Side-chain replacements in a minibinder against a Streptococcus uberis DnaA ATPase domain

This site on the DnaA ATPase domain-containing protein of Streptococcus uberis posed a mixed chemical problem: aromatic and aliphatic side chains lay among lysines and acidic residues, so a binder had to cover nonpolar surface while accommodating both signs of charge. All structures and binding outcomes here were computed, and no affinity was measured.

Target sequence: MEIEKQYLSDTIFVHDGNRLAIRALEAIILKKMRFHPLIIHGKKGTGKSQLLKTAVKVIHEQNKFEFSSAESLKNYAYSEAYKIVLISAENLTKEILEILIFSDIKYVLIDDLQLLPKDSDIEEKLFLLNESGYIQLIATSNVEPRDLDICEKLKYQLNLGMVVNIIPEISN

Starting binder, 76 residues: NEEEKLLEKKIERILERAAHLLKKLAPGLTKEELEEIMEEMAERIEEYIENSTEPPPDIYESAVSIAWRIIMKYIN

In silico complex, binder last:
Amino acid sequence: MEIEKQYLSDTIFVHDGNRLAIRALEAIILKKMRFHPLIIHGKKGTGKSQLLKTAVKVIHEQNKFEFSSAESLKNYAYSEAYKIVLISAENLTKEILEILIFSDIKYVLIDDLQLLPKDSDIEEKLFLLNESGYIQLIATSNVEPRDLDICEKLKYQLNLGMVVNIIPEISN
Amino acid sequence: NEEEKLLEKKIERILERAAHLLKKLAPGLTKEELEEIMEEMAERIEEYIENSTEPPPDIYESAVSIAWRIIMKYIN
């Protein structure tokens, strides 16, 4: 499929507080740049989750998977289609990450990294997913990656790509 | 048949990615050691498939688990 001039700015209101995040994400969507991983952080209510949902719609209308259960993810990963997955960090398990690493999924969008279960196996498999070289990770967080309650090697890895902030629209 | 071909493709993908991970993350392995590990992995997955009556997506999930149990011996 050829993606020609699919802009997030046609579907999301762009303001000074979200412009950089939208541009970074558009660069990935249009395959002009590969910022791996891309971490978008900002306080509650700044539109991070909506930005991820809109990105899914712009990239792959037909072959997307929003997480509903481990069983449905297993069946989705077994299929042959190119895929994008959107999943809340709170729903990640070791088993889900193990499946993702061996799947044909190319874009993994993780919402709310601060909700990642406190589990060394989950953290290790997320680290390995990012090291695999097969996927583009895009994730949101309500804090900077340095402030996440996760192991140091995963923190370091999340900071190797691009870290952008979203702040509220300035109402002057 | 097409379902049997899809499962074979998915198993082949697991083996390719497992070999890649071992090469990248287990620096002490010689080429010969890697080949022996991959033969063992393929053999255990084949044995599981031969003895299974589960649907193909469940077989795929179990093959993923078998591969990870073997890989983790060498990258931790």

The binder's first helix ran past the target's Tyr78, Phe102 and Tyr134, while its third helix faced Lys74, Tyr78, Phe102 and Leu128. Each variant was compared with the parent sequence, meaning the best design up to that point.

1. I14F/P56V was predicted to be very harmful. In the parent sequence, binder Ile14 in the first helix had rested against target Phe102, and Pro56 in the third against target Tyr78. The variant could not be placed reliably on the target. Crowding by phenylalanine or loss of proline's rigidity may have been responsible.

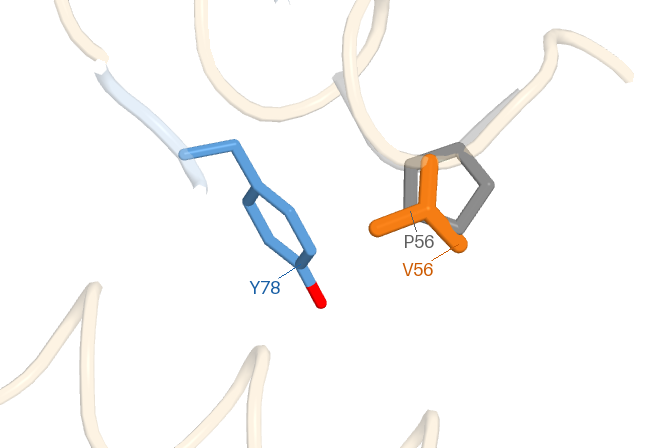
P56V beside target Tyr78, with the old side chain in gray, the new one in orange and target residues in blue. Only one of the repeated predictions is pictured each time, with dashes for its possible hydrogen bonds; some don't hold up in repeat predictions, and the text doesn't count them.

2. L7I/K9S, both in the first helix, was predicted to be harmful. Binder Ile7 lay against target Tyr78 but lacked the backbone hydrogen bond that Leu7 had made to it. Ser9, short and uncharged, gave up the salt bridge from Lys9 to target Glu80. Either loss could have mattered.

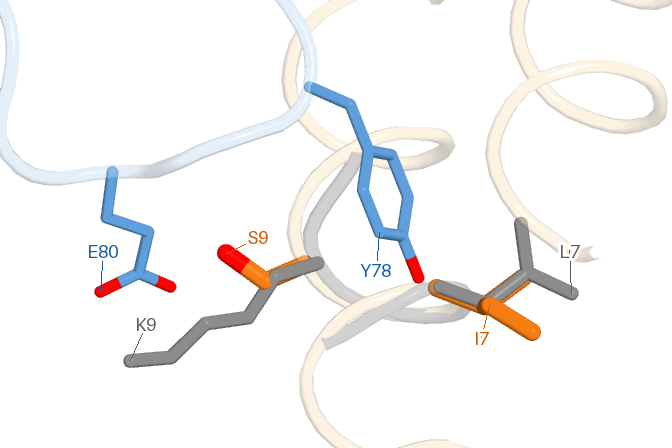
L7I/K9S with target Tyr78 and Glu80.

3. L7A alone also came out as harmful in the prediction. Binder Ala7 only grazed target Tyr78, without the backbone hydrogen bond, and the distant binder Trp68 lost its hydrogen bond to the backbone of target Glu98. Since alanine has the same backbone groups, leucine's shape probably helped to seat the helix.

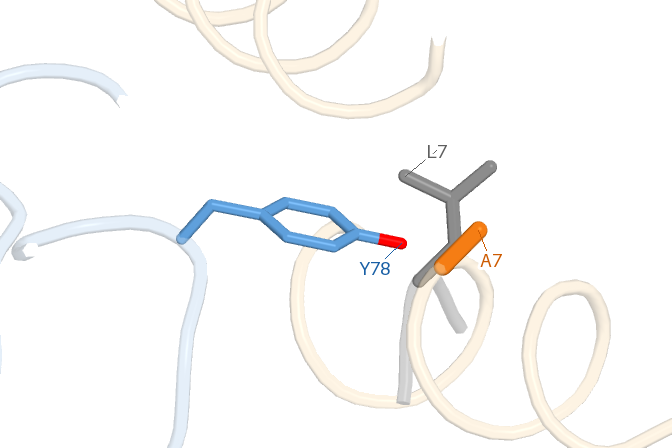
L7A next to target Tyr78.

4. The predicted effect of L7F/E61D was harmful. Despite its size, binder Phe7 scarcely reached target Tyr78, and Ile14 lost contact with target Phe102. In the third helix, Asp61 still touched target Lys74 but lost the salt bridge made by Glu61. Its shorter side chain also put negative charge near target Glu95, a plausible source of repulsion.

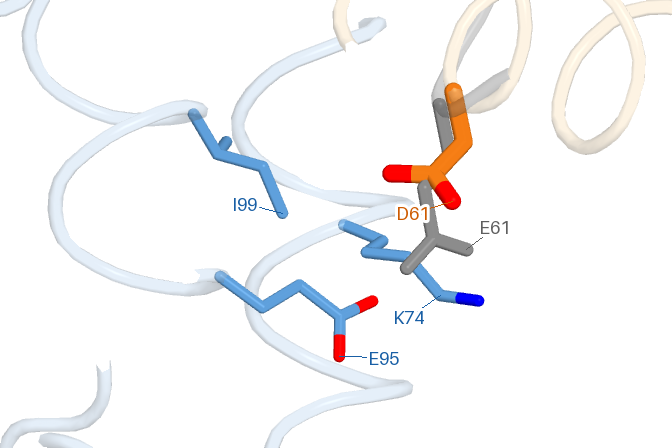
E61D among target Lys74, Glu95 and Ile99.

5. D58S/Y60K, in the third helix, was predicted to be severely harmful. Binder Asp58 had paired with target Lys74, though close to the like-charged Glu71, and Tyr60 had covered target Ala77 and Tyr78. No dependable binding arrangement emerged, perhaps because a salt bridge was removed while a charge replaced an aromatic ring.

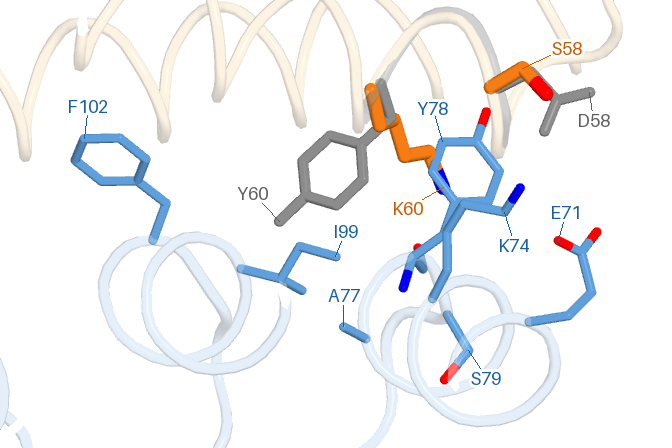
D58S/Y60K laid onto the earlier design's pose, near target Glu71, Lys74, Ala77 and Tyr78.

6. For P56D/M72L, the prediction was again very harmful. Binder Asp56 lost proline's contact with target Tyr78, and Leu72 merely brushed target Lys125 and Leu128, where Met72 had leaned on Lys125. The first helix also lost contacts with target Tyr78, Ser79 and Glu80. Aspartate likely suited the aromatic ring poorly, although its effect was not isolated.

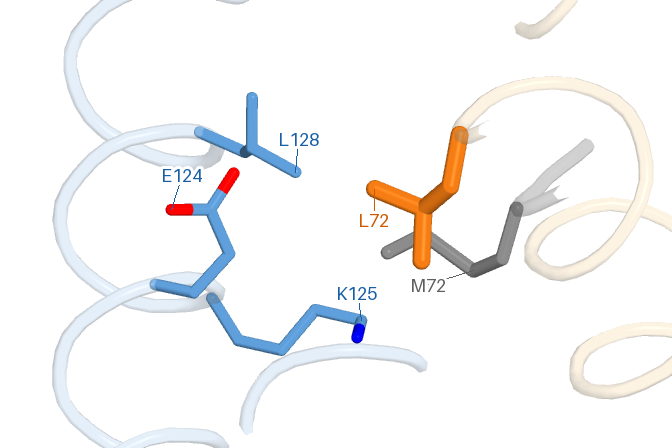
M72L near target Glu124, Lys125 and Leu128.

7. H20Q/V64E was predicted to be highly harmful. Binder His20 in the first helix had lain against target Tyr134, and Val64 in the third against target Glu98 and Phe102. The modelled complex became unreliable. Burying a carboxylate between an aromatic ring and another acid seemed the likelier cause, but the glutamine could have contributed.

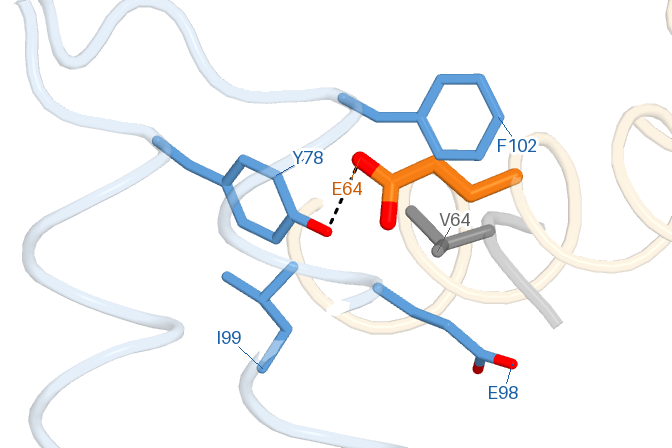
V64E facing target Glu98, Ile99 and Phe102.

8. A18I/W68Y was predicted to be harmful. Binder Ile18 reached target Phe102 more fully than alanine had, although Leu21 lost that contact. Tyr68 stayed against target Glu98, Lys125 and Leu128 and hydrogen-bonded to Lys125. It lacked tryptophan's contacts with Ile101 and Phe102 and its bond to the Glu98 backbone, suggesting that the larger ring fitted better.

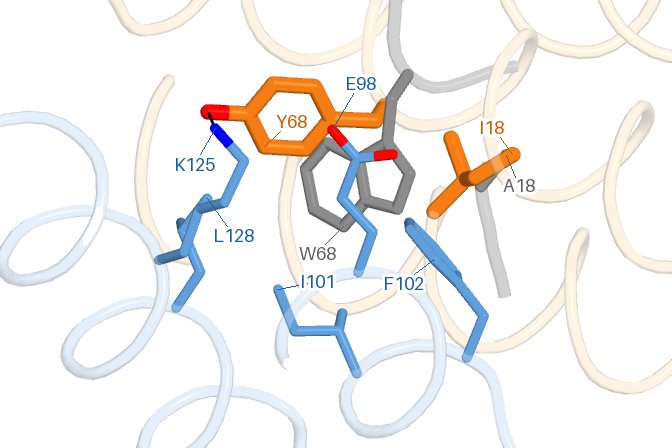
A18I/W68Y with target Glu98, Ile101, Phe102, Lys125 and Leu128.

9. A harmful outcome was predicted for L6H/R17F, both in the first helix. Binder His6 kept leucine's contacts with target Tyr78 and Glu80 and added a hydrogen bond to the Tyr78 backbone. Phe17 still touched target Phe102 and Tyr134 but could not reproduce arginine's hydrogen bonds to the Ile101 and Ser103 backbone. Binder Lys10 also lost its bond to target Ser79. These losses may have outweighed the gain.

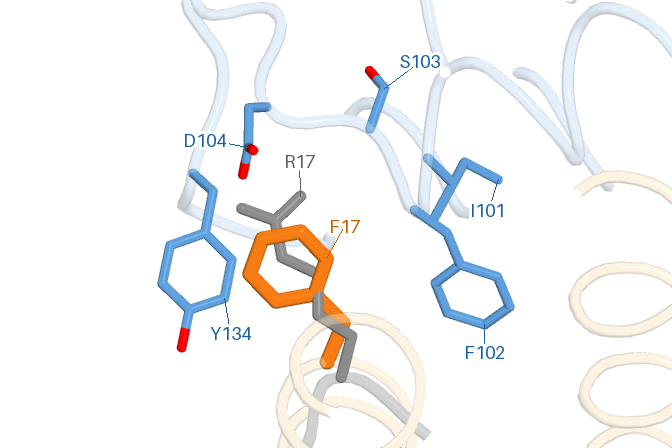
R17F beside target Ile101, Phe102, Ser103 and Tyr134.

10. E61V was predicted to be helpful. Binder Val61 surrendered the salt bridge to target Lys74 but stayed against that side chain and reached target Ile99. Nearby, binder Pro57 settled against target Asn75, and Asp58 against Lys74. A compact nonpolar group apparently suited this spot better than an acid. E61V was carried into the parent sequence.

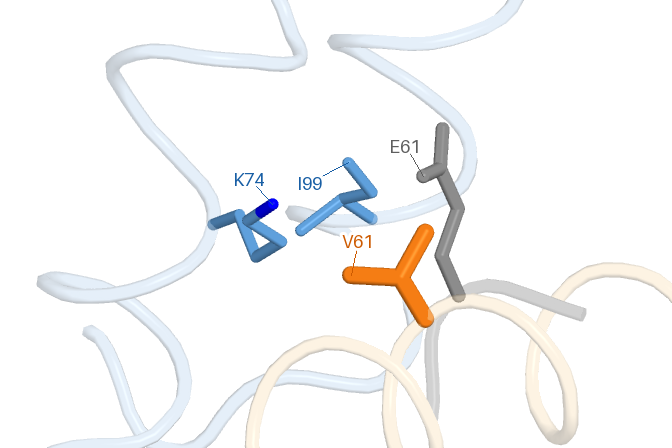
E61V with target Lys74 and Ile99.

11. R17K/V61Y was harmful according to the prediction. Binder Lys17 preserved the charge, the aromatic contacts and the hydrogen bond to the backbone of target Ser103, but not the bond to Ile101. Tyr61 touched the same target residues as valine, while binder Asp58 no longer lay as closely against target Lys74. Either lysine's more limited hydrogen bonding or tyrosine's bulk could have been the cause.

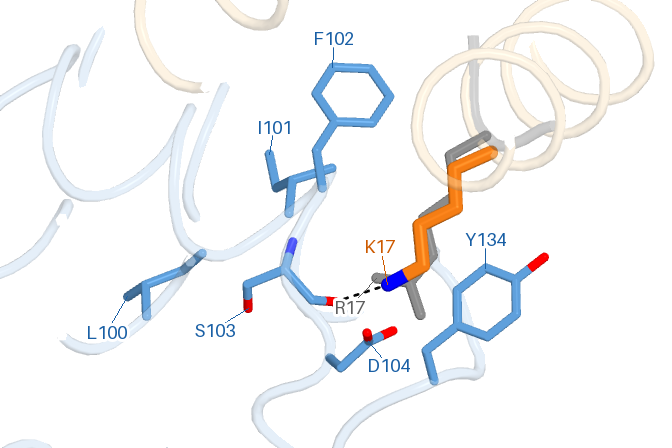
R17K beside target Ile101, Phe102, Ser103 and Tyr134.

12. On its own, R17Y was predicted to be very harmful. Binder Tyr17 remained against target Phe102 and Tyr134 but lost the hydrogen bonds to the Ile101 and Ser103 backbone. Farther away, binder Leu7 lost its bond to target Tyr78, and Pro57 its contact with Asn75. This suggested that arginine's guanidinium group anchored the helix in a way that aromatic contact could not.

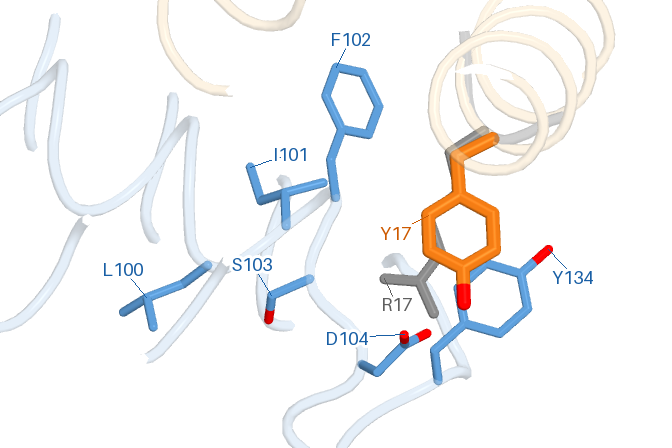
R17Y near target Ile101, Phe102, Ser103 and Tyr134.

13. L6Y/I71Q was predicted to be strongly harmful. Binder Tyr6 added hydrogen bonds to the backbone of target Tyr78 and Glu80, and Gln71 in the third helix still touched target Phe102, as isoleucine had. However, binder Leu7 and Trp68 lost their hydrogen bonds to the target. The contacts did not readily explain so large a decline, though a polar amide may have suited Phe102 poorly.

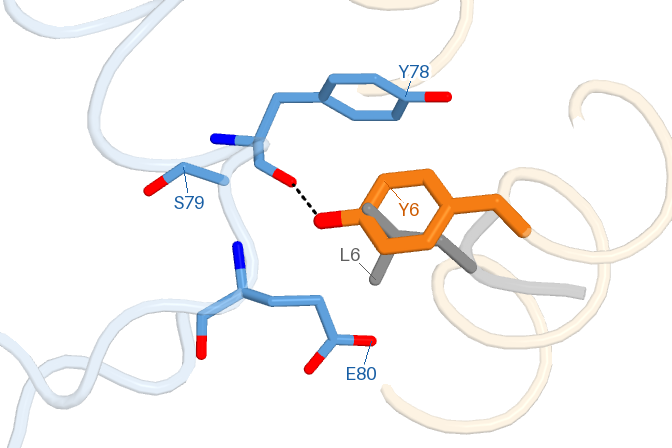
L6Y with target Tyr78, Ser79 and Glu80.

14. The prediction for R17P/I71K was severely harmful. Binder Arg17 and Ile71 had both touched target Phe102, and without them no trustworthy complex was obtained. Proline removed arginine's hydrogen-bonding groups and probably distorted the first helix, while lysine would have brought a charge to the aromatic ring.

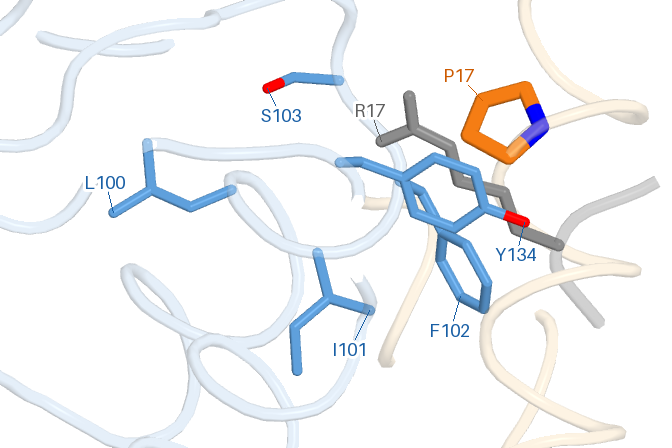
R17P laid onto the earlier design's pose, near target Ile101, Phe102, Ser103 and Tyr134.

15. R13L/M72E was predicted to be helpful. In the first helix, binder Leu13 traded arginine's salt bridge with target Asp104 for close contact with Ser103 and Asp104. Met72, at the end of the third helix, no longer had a lasting target contact, whereas Glu72 formed salt bridges with target Lys94 and Lys125. Binder Arg69 also paired with target Glu98. Each of these charges had like-charged neighbours too, but the network may have been favorable overall. Neither replacement could be credited alone, and both entered the parent sequence.

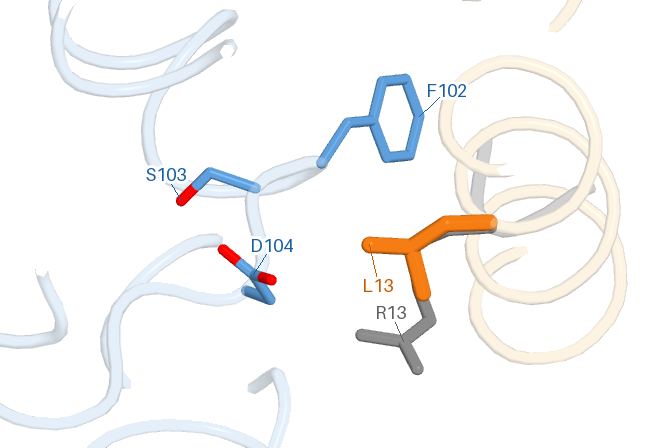
R13L beside target Phe102, Ser103 and Asp104.

16. E50D was predicted to be harmless, leaving the design about level. Neither acid at this position in the binder's second helix made a sustained contact with the target, so shortening it presumably mattered little. The parent sequence was kept.

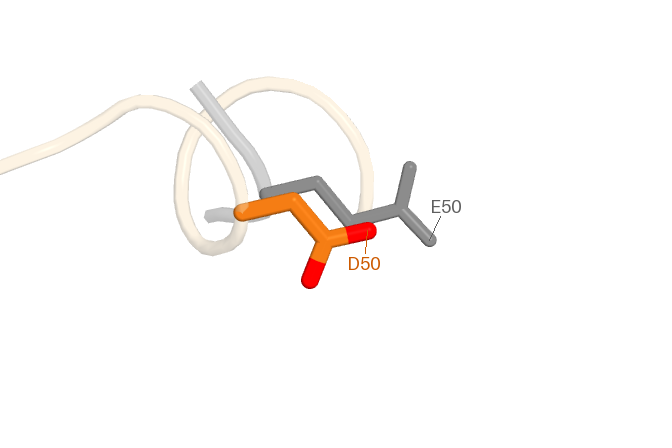
E50D, with no target residue close enough to be drawn.

17. K10F/P57W was predicted to be very harmful. Binder Phe10 still touched target Tyr78 but lost lysine's hydrogen bonds to the backbone of Ala77, Tyr78 and Ser79 and its salt bridge with Asp104. Trp57 met target Lys74 and Ile99 in place of Asn75 and Tyr78, and binder Glu72 lost its pairing with target Lys94. The new nonpolar contacts apparently did not make up for these losses.

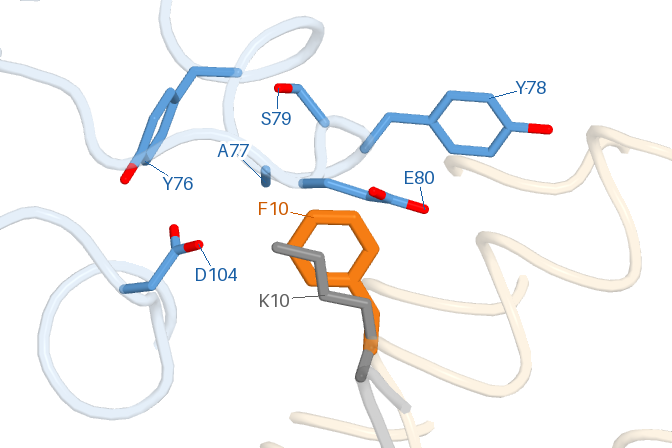
K10F among target Ala77, Tyr78, Ser79 and Asp104.

The best design carried R13L/E61V/M72E. Together these replacements were predicted to be very helpful relative to the start, and the interface was modelled with confidence.

Final binder: NEEEKLLEKKIELILERAAHLLKKLAPGLTKEELEEIMEEMAERIEEYIENSTEPPPDIYVSAVSIAWRIIEKYIN

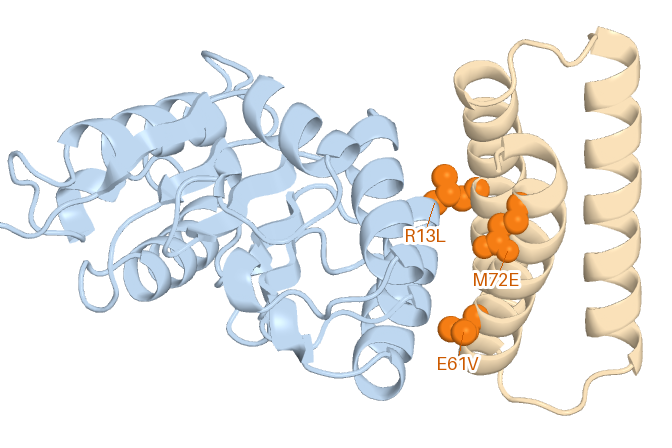
The final complex, with the target in pale blue, the binder in pale orange and the side chains that differ from the start as orange spheres.

The predictions favored nonpolar cover for the target's exposed aromatic rings. Binder Ile14, Leu21, Val64, Trp68 and Ile71 surrounded target Phe102, while Leu6, Pro56, Pro57 and Tyr60 lay against target Tyr78. Single replacements supported leucine at binder position 7, valine at 61 beside target Lys74 and Ile99, and arginine at 17 for hydrogen bonds to the target backbone. Paired replacements gave less direct support to lysine at 10, leucine at 13, tryptophan at 68 and glutamate at 72 facing target Lys94 and Lys125.

The predictions argued against aromatic rings in place of binder Lys10 or Arg17, acids at 56, 61 or 64, lysine at 60, and polar side chains at 71, though most of these were tested only alongside another change. Overall, they favored preserving the long basic side chains that reached the target backbone, while a salt bridge could be given up where a well-fitting nonpolar contact took its place.